# Reading the interface of a minibinder with A-adding tRNA nucleotidyltransferase

The target is the A-adding tRNA nucleotidyltransferase from Chloroflexota.

Target sequence, possibly a single domain: MLVKEIMQSLVFTIPPEATLRQAAELMLEQGINGMPVVDNQGHVVGVIGLKDILRAPMPSLIRATVSRLTSEMDIAKYLDATQVGRVMATTVFSVKEDDPLMTAVAIMVNEGLHPLPVLRDENLVGVVSRADAVRAILESRSESTK

Starting binder: MRIRRARITAPGEPPLNYVLTVDENGIMIARGDGLVFRKKPRDPNPSEEDLRAAMARVARALNLDGRWEFLDA

Structure prediction before any mutation:
């Protein structure tokens, strides 16, 4: 089974120059927790998730509710002032659309939680999530029931 | 532009061949069978240790930790 057979071809992306507010709003609106960051040449230059947005600017934000750093206004200003490129993960694994699915599974198991970008000739054409991989595995096991 | 060739050994399989490049902006890209790995280094002129760390990370991602080497010439 090849990656292109199970990948999500409708991919939401964001440029590195976008604000963290724009990234967060897109992810919430579309119900996704992470997405590729794509430059103006169409190349994947990073990956950003909701955890990256909240973690980097205030390392103690989760524990800051009793401190002087709980102002919603200060957080809102941070999100408007900070670009995706400053917060995104810049170590990126990708797979090719013609790669075996099990290669993508191995990478997701060993390296992390973000959806994997899928490339064709260096251009983004899809993403593969853990859910996509699990669904494909379950469907291959149930061939006798359908 | 800097170009390094590398080999990752897979048990019972032919070796996986990779080409590691460093572009004009210092971006390291490893391309080969099974994945493409991209890393923007802190320093636009990555060291030999940075190149080795990149290939080590690629091998680990394929569950082949420690089973890689650069090919000389």

All structures and binding effects described here are predictions, not measurements.

## The loop at positions 32 to 35 and the nearby helix

The first mutant pairs A6V with G34T in the binder, and the predicted effect is to weaken binding. Binder A6, in strand 1, has no steady contact with the target, while the loop residue G34 grazes target V95, D99, T103 and I107. The mutant cannot be placed reliably on the target, so its contacts offer no explanation. The starting design remains the baseline, the best design so far and the parent of the next mutant.

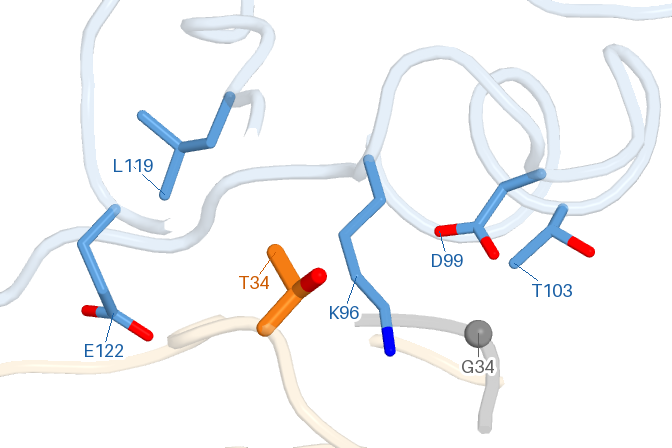
G34T, overlaid on the baseline pose near target K96, D99 and T103, with the old side chain in gray, the new one in orange and target residues in blue. Each close-up shows one of several predicted models, with close polar atoms joined by dashes; the description keeps to bonds found in a majority of the models.

The K39S and A61S mutant is expected to keep roughly the baseline's affinity. Binder S39 brushes target T90 and T91 as the lysine does. Like the alanine, S61 rests against target F93 and E111 and makes a backbone hydrogen bond to N110, so a small hydroxyl group seems tolerable there. Neither mutation is kept.

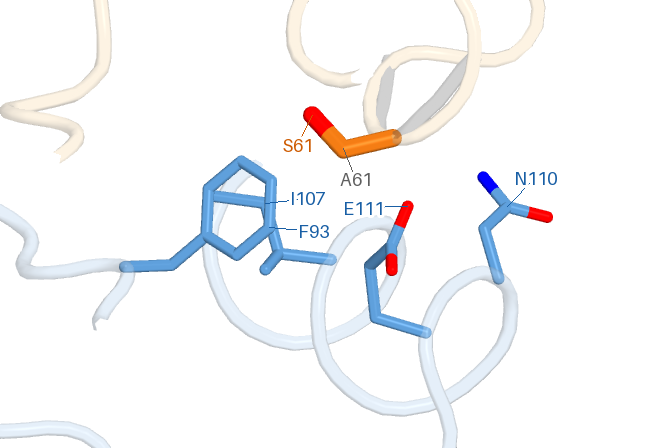
A61S beside target F93, I107, N110 and E111.

With L35F and F37A, the complex is predicted to form far less readily. In the baseline, binder L35 lies against target F93 and I107, and F37 against T91 and F93. The mutant has no dependable pose. Losing the ring at 37 could remove hydrophobic packing, and adding one at 35 could crowd the loop.

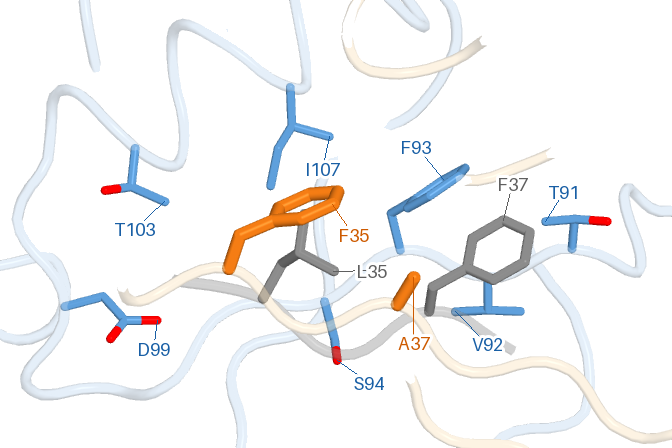
L35F and F37A with target T91, F93 and I107.

Built from the same baseline, the L35F and R60M mutant is modelled as a much weaker binder. Binder R60, in helix 1, only skims target N110 and E111 beforehand, and the mutant's placement is again uncertain. Suspicion falls on the shared L35F, although it is never tested alone.

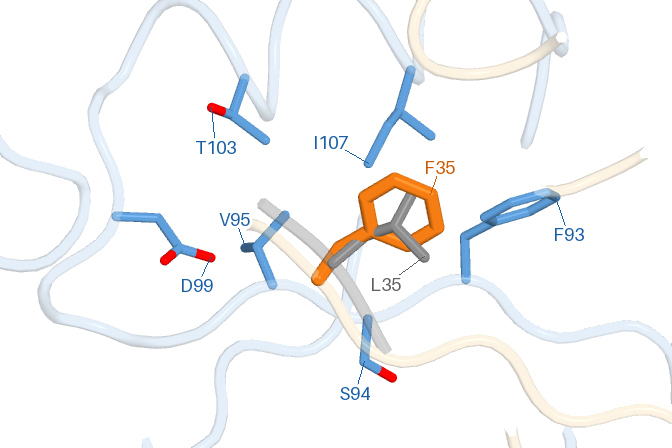
L35F near target F93, T103 and I107.

What G34T and L35G do to predicted binding is strengthen it greatly. Where glycine makes only glancing contact, binder T34 hydrogen-bonds to target D99 and T103 and packs against T103. G35 gives up the leucine's packing but makes a backbone hydrogen bond to target D99, and binder L62 now meets target I107.

G34T also appears in the weaker first mutant, so its value seems to depend on context. A flexible glycine next door may let the loop turn the threonine's hydroxyl toward its polar partners. This mutant becomes the baseline.

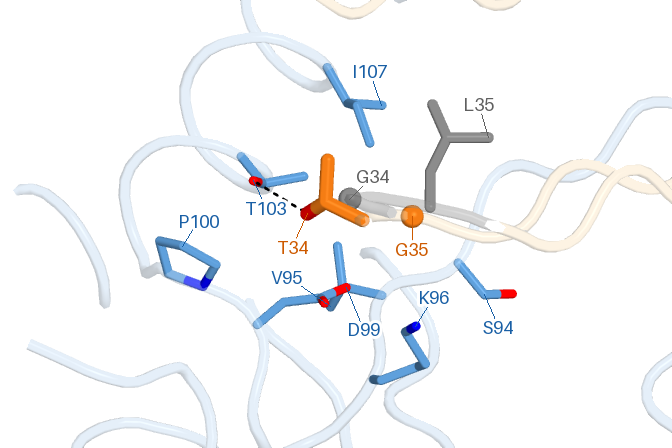
G34T and L35G with target D99, T103 and I107.

The T34R and G35A mutant is expected to lose much of its affinity. No trustworthy pose shows what becomes of the bonds to target D99 and T103. Arginine could in principle pair with an aspartate, but it may be too long here, and alanine may restrict a backbone shape that glycine allows.

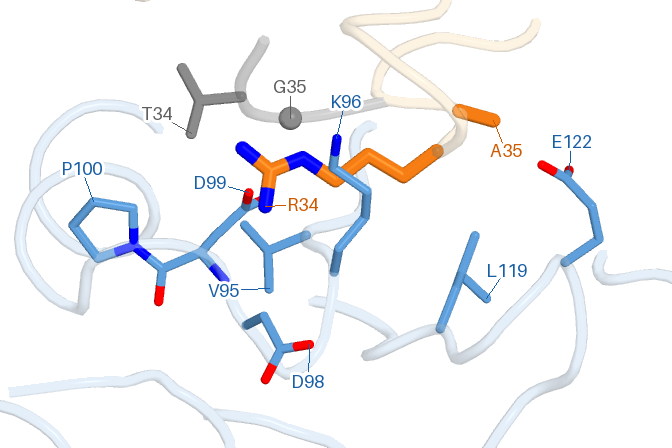
T34R and G35A, overlaid on the baseline pose near target K96, D98 and D99.

Upon G32V and N63L, the modelled complex forms much less readily. In the baseline, binder G32 makes a backbone hydrogen bond to target K96, and N63 lightly touches target N110. The mutant cannot be positioned with confidence. A branched valine might strain the loop, but the two mutations cannot be judged separately.

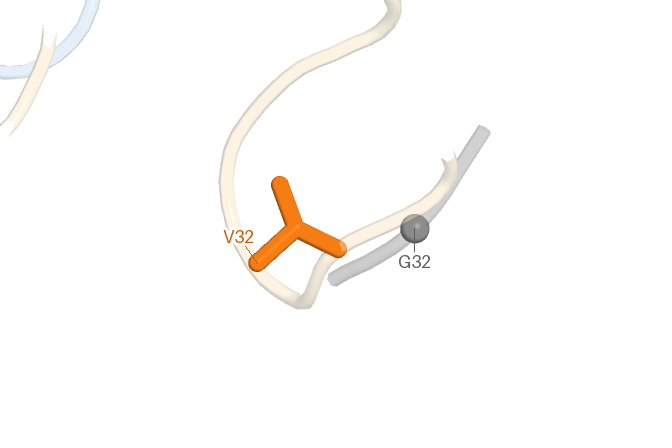
G32V, with no target residue close enough to draw.

## The paired strand and the contacts flanking it

The V36I and R57K mutant is computed to be far weaker than the baseline. Binder I36 keeps the backbone pairing of strand 4 with target S94 but loses the valine's packing against S94 and L119. K57 retains the salt bridge to target E111 and packs against T91, F93 and E111.

The binder's loop also rearranges. R31 trades target E122 for D99, G32 loses its bond to K96, and T34 loses its bond to D99 while gaining contact with K96 and L119. The losses cluster near position 36, which suggests, without proving, that the larger isoleucine fits poorly.

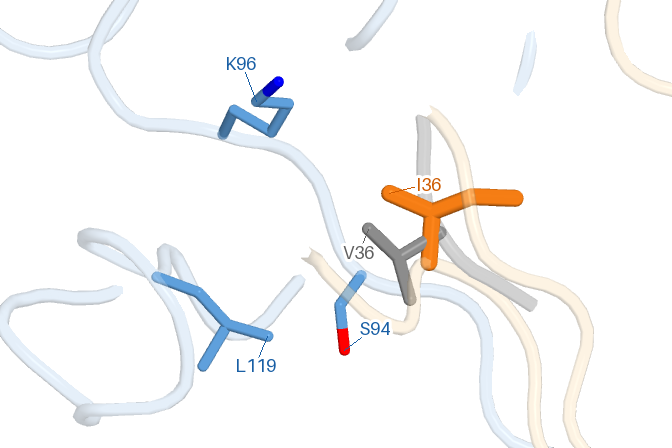
V36I beside target S94, K96 and L119.

Together, K39A and A61G weaken predicted binding. Binder position 39 still only brushes target T90 and T91. G61 loses the alanine's packing against target F93 and E111, and its backbone bonds to I107 instead of N110. Binder R38 gains a hydrogen bond to the backbone of target T90, but this may not offset the missing methyl group or glycine's tendency to loosen a helix.

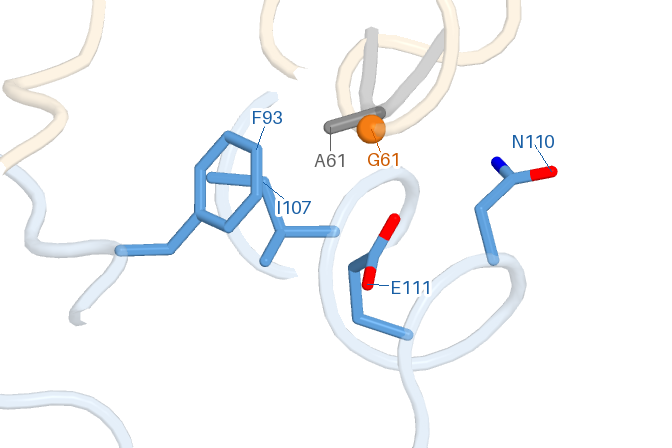
A61G with target F93, I107, N110 and E111.

The Y18F and T34N mutant is predicted to lose a great deal of affinity. Binder position 18 has no lasting target contact in either form. N34 still packs against and hydrogen-bonds to target T103, but the bond to D99 is gone. That loss is a plausible cause, though Y18F could also affect the binder's fold.

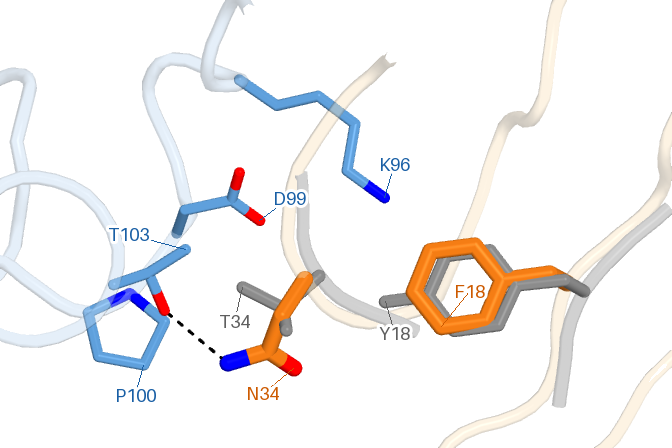
T34N and Y18F, shown with target K96, D99, P100 and T103.

With V58F and L64P, the complex is expected to form more readily. Binder V58 scarcely reaches target F93, whereas F58 packs against it from the helix. P64 comes into light contact with target N110, where the leucine has no steady partner. The meeting of two aromatic rings is an appealing explanation, although proline may also stiffen its loop. Both mutations enter the baseline.

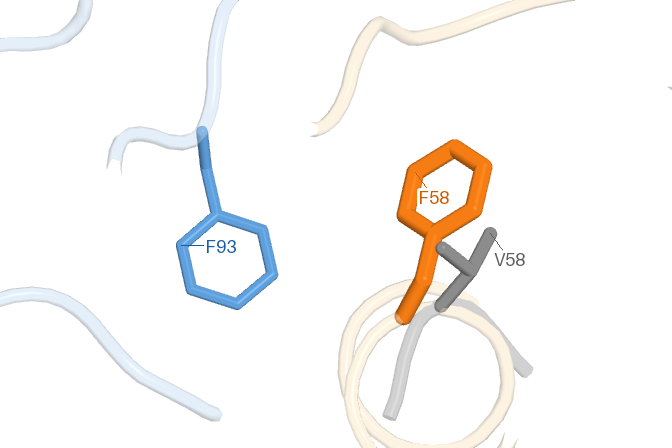
V58F beside target F93.

Made from this new baseline, the T34S and A61E mutant is modelled as a far weaker binder. It has no reliable pose to compare. Serine keeps the hydroxyl of binder T34 but lacks the methyl group that may help it sit against target T103. Glutamate at 61 would bring a negative charge close to target E111.

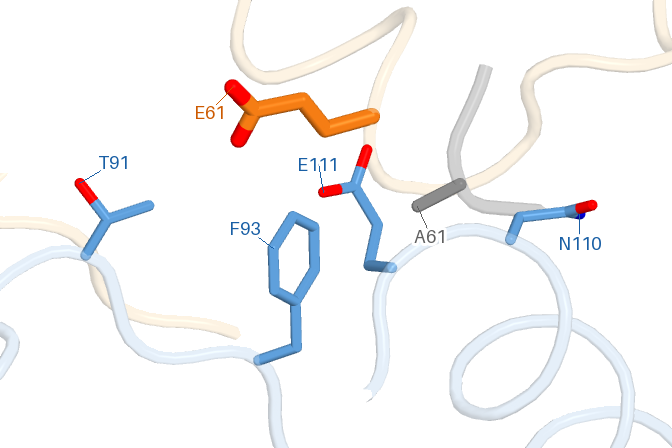
A61E, overlaid on the baseline pose near target F93, N110 and E111.

The computed effect of V36S and R38W is to weaken binding sharply. Both binder positions keep their backbone bonds, to target S94 and V92 respectively. However, S36 no longer packs against target S94 and L119. W38 lies against target V45 and V92 but lacks the arginine's hydrogen bond to the V45 backbone. Strand pairing alone is apparently not enough.

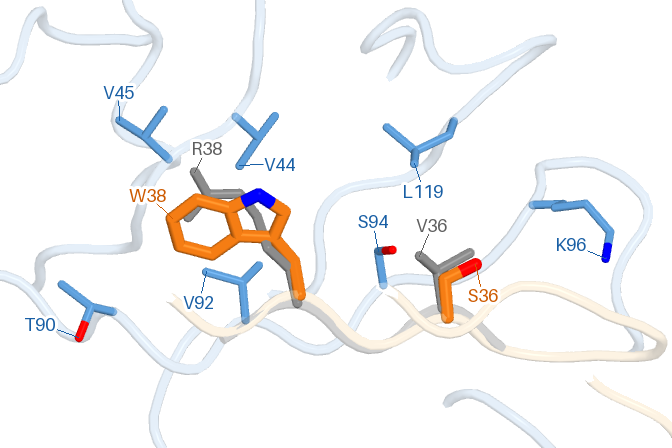
V36S and R38W with target V45, V92, S94 and L119.

## The helix face, the scaffold and the end of the strand

The R57M and A61I mutant is expected to lose affinity. Binder M57 still touches target F93 but gives up the packing against T91 and the salt bridge to E111. I61 adds packing against target I107 and N110, and binder K39 gains a hydrogen bond to T91. These additions may be too little to repay the lost charge pair, or isoleucine may itself be too bulky.

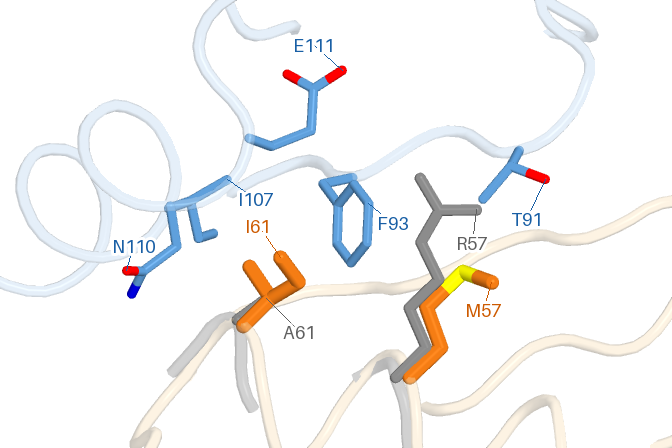
R57M and A61I with target T91, F93, I107 and E111.

Upon A6V and W68F, the predicted complex forms more readily. Neither binder position, in strands 1 and 5, holds a steady target contact before or after. Elsewhere, binder K39 now packs against target T91, R57 packs against E111, and R60 makes a backbone hydrogen bond to N110. The effect is presumably indirect, perhaps through repacking within the binder. Since A6V is also in the weaker first mutant, it cannot be assumed helpful alone. Both mutations join the baseline.

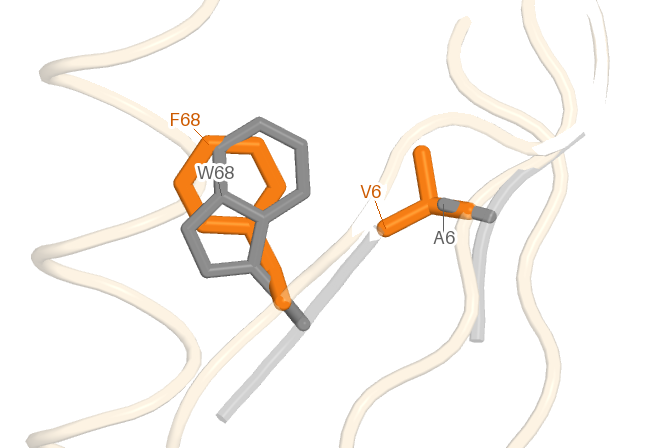
A6V and W68F, with no target residue near enough to show.

The K40E and A61L mutant is computed to bind much more weakly than this baseline. Binder E40 keeps its backbone bond to target T90 despite the reversed charge. L61 packs against target F93, N110 and E111 but loses the backbone bond to N110. Binder R60 also loses its bond to N110, and R57 its packing against E111, while K39 gains a hydrogen bond to T91. The leucine may be nudging the helix out of place.

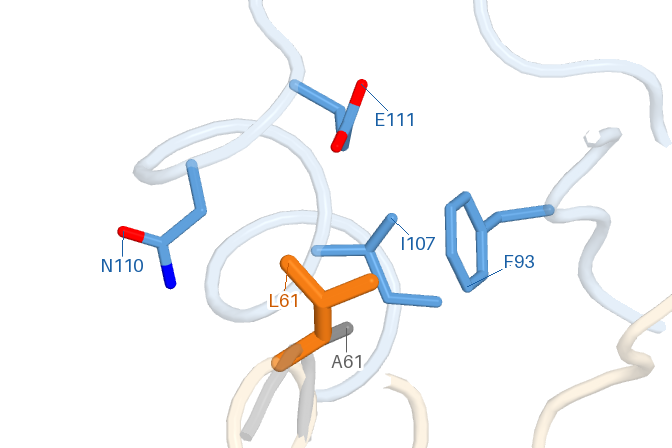
A61L beside target F93, N110 and E111.

K40L and N63R together greatly weaken predicted binding. Beforehand, binder K40 bonds to target T90 through its backbone, which leucine could also do, and N63 has no firm contact. The mutant's position on the target is uncertain, and the contacts do not explain the loss.

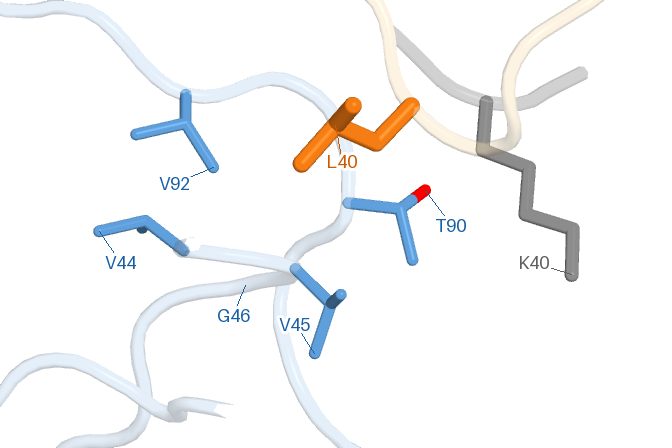
K40L near target V44, V45, T90 and V92.

The R57W and A61L mutant is expected to lose much of the baseline's affinity. Binder W57 packs against target T91 and F93 but cannot form the salt bridge to E111. L61 packs against target F93, N110 and E111, this time keeping its backbone bond to N110, yet binder R60 again loses its own. Both the missing charge and the added bulk could contribute.

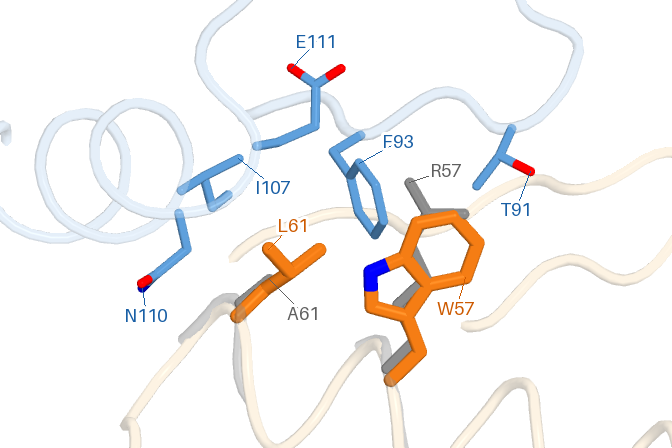
R57W and A61L with target T91, F93, N110 and E111.

## The interface as a whole

The best design carries A6V, G34T, L35G, V58F, L64P and W68F. It is predicted to bind far better than the starting design, and its interface is modelled with confidence.

Final binder: MRIRRVRITAPGEPPLNYVLTVDENGIMIARGDTGVFRKKPRDPNPSEEDLRAAMARFARALNPDGRFEFLDA

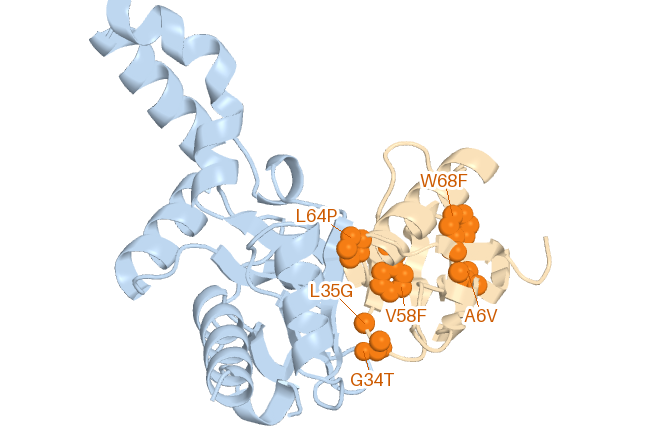
The final complex, with the target in pale blue, the binder in pale orange and side chains that differ from the start as orange spheres.

Because the mutations come in pairs, preferences at single positions are inferences. The predictions favor a binder whose backbone at positions 36, 38 and 40 pairs with target S94, V92 and T90. Side chains support that pairing: a compact valine at 36 reaches target L119, and arginine at 38 bonds to the backbone of V45. In the preceding loop, they favor threonine at 34 to engage both target D99 and T103, with glycines at 32 and 35, while binder R31 pairs with target E122.

Around target F93, the predictions favor phenylalanines at binder positions 37 and 58, an arginine at 57 that also forms a salt bridge with E111, and a small residue at 61, alanine or perhaps serine. Binder L62 covers target I107, and scaffold positions 6 and 68 may tune the fit from a distance. The predictions disfavor designs that add bulk to the loop, give up the bond from T34 to target D99, remove the positive charge at 57, replace K40, or put glycine, glutamate or a large hydrophobic side chain at 61.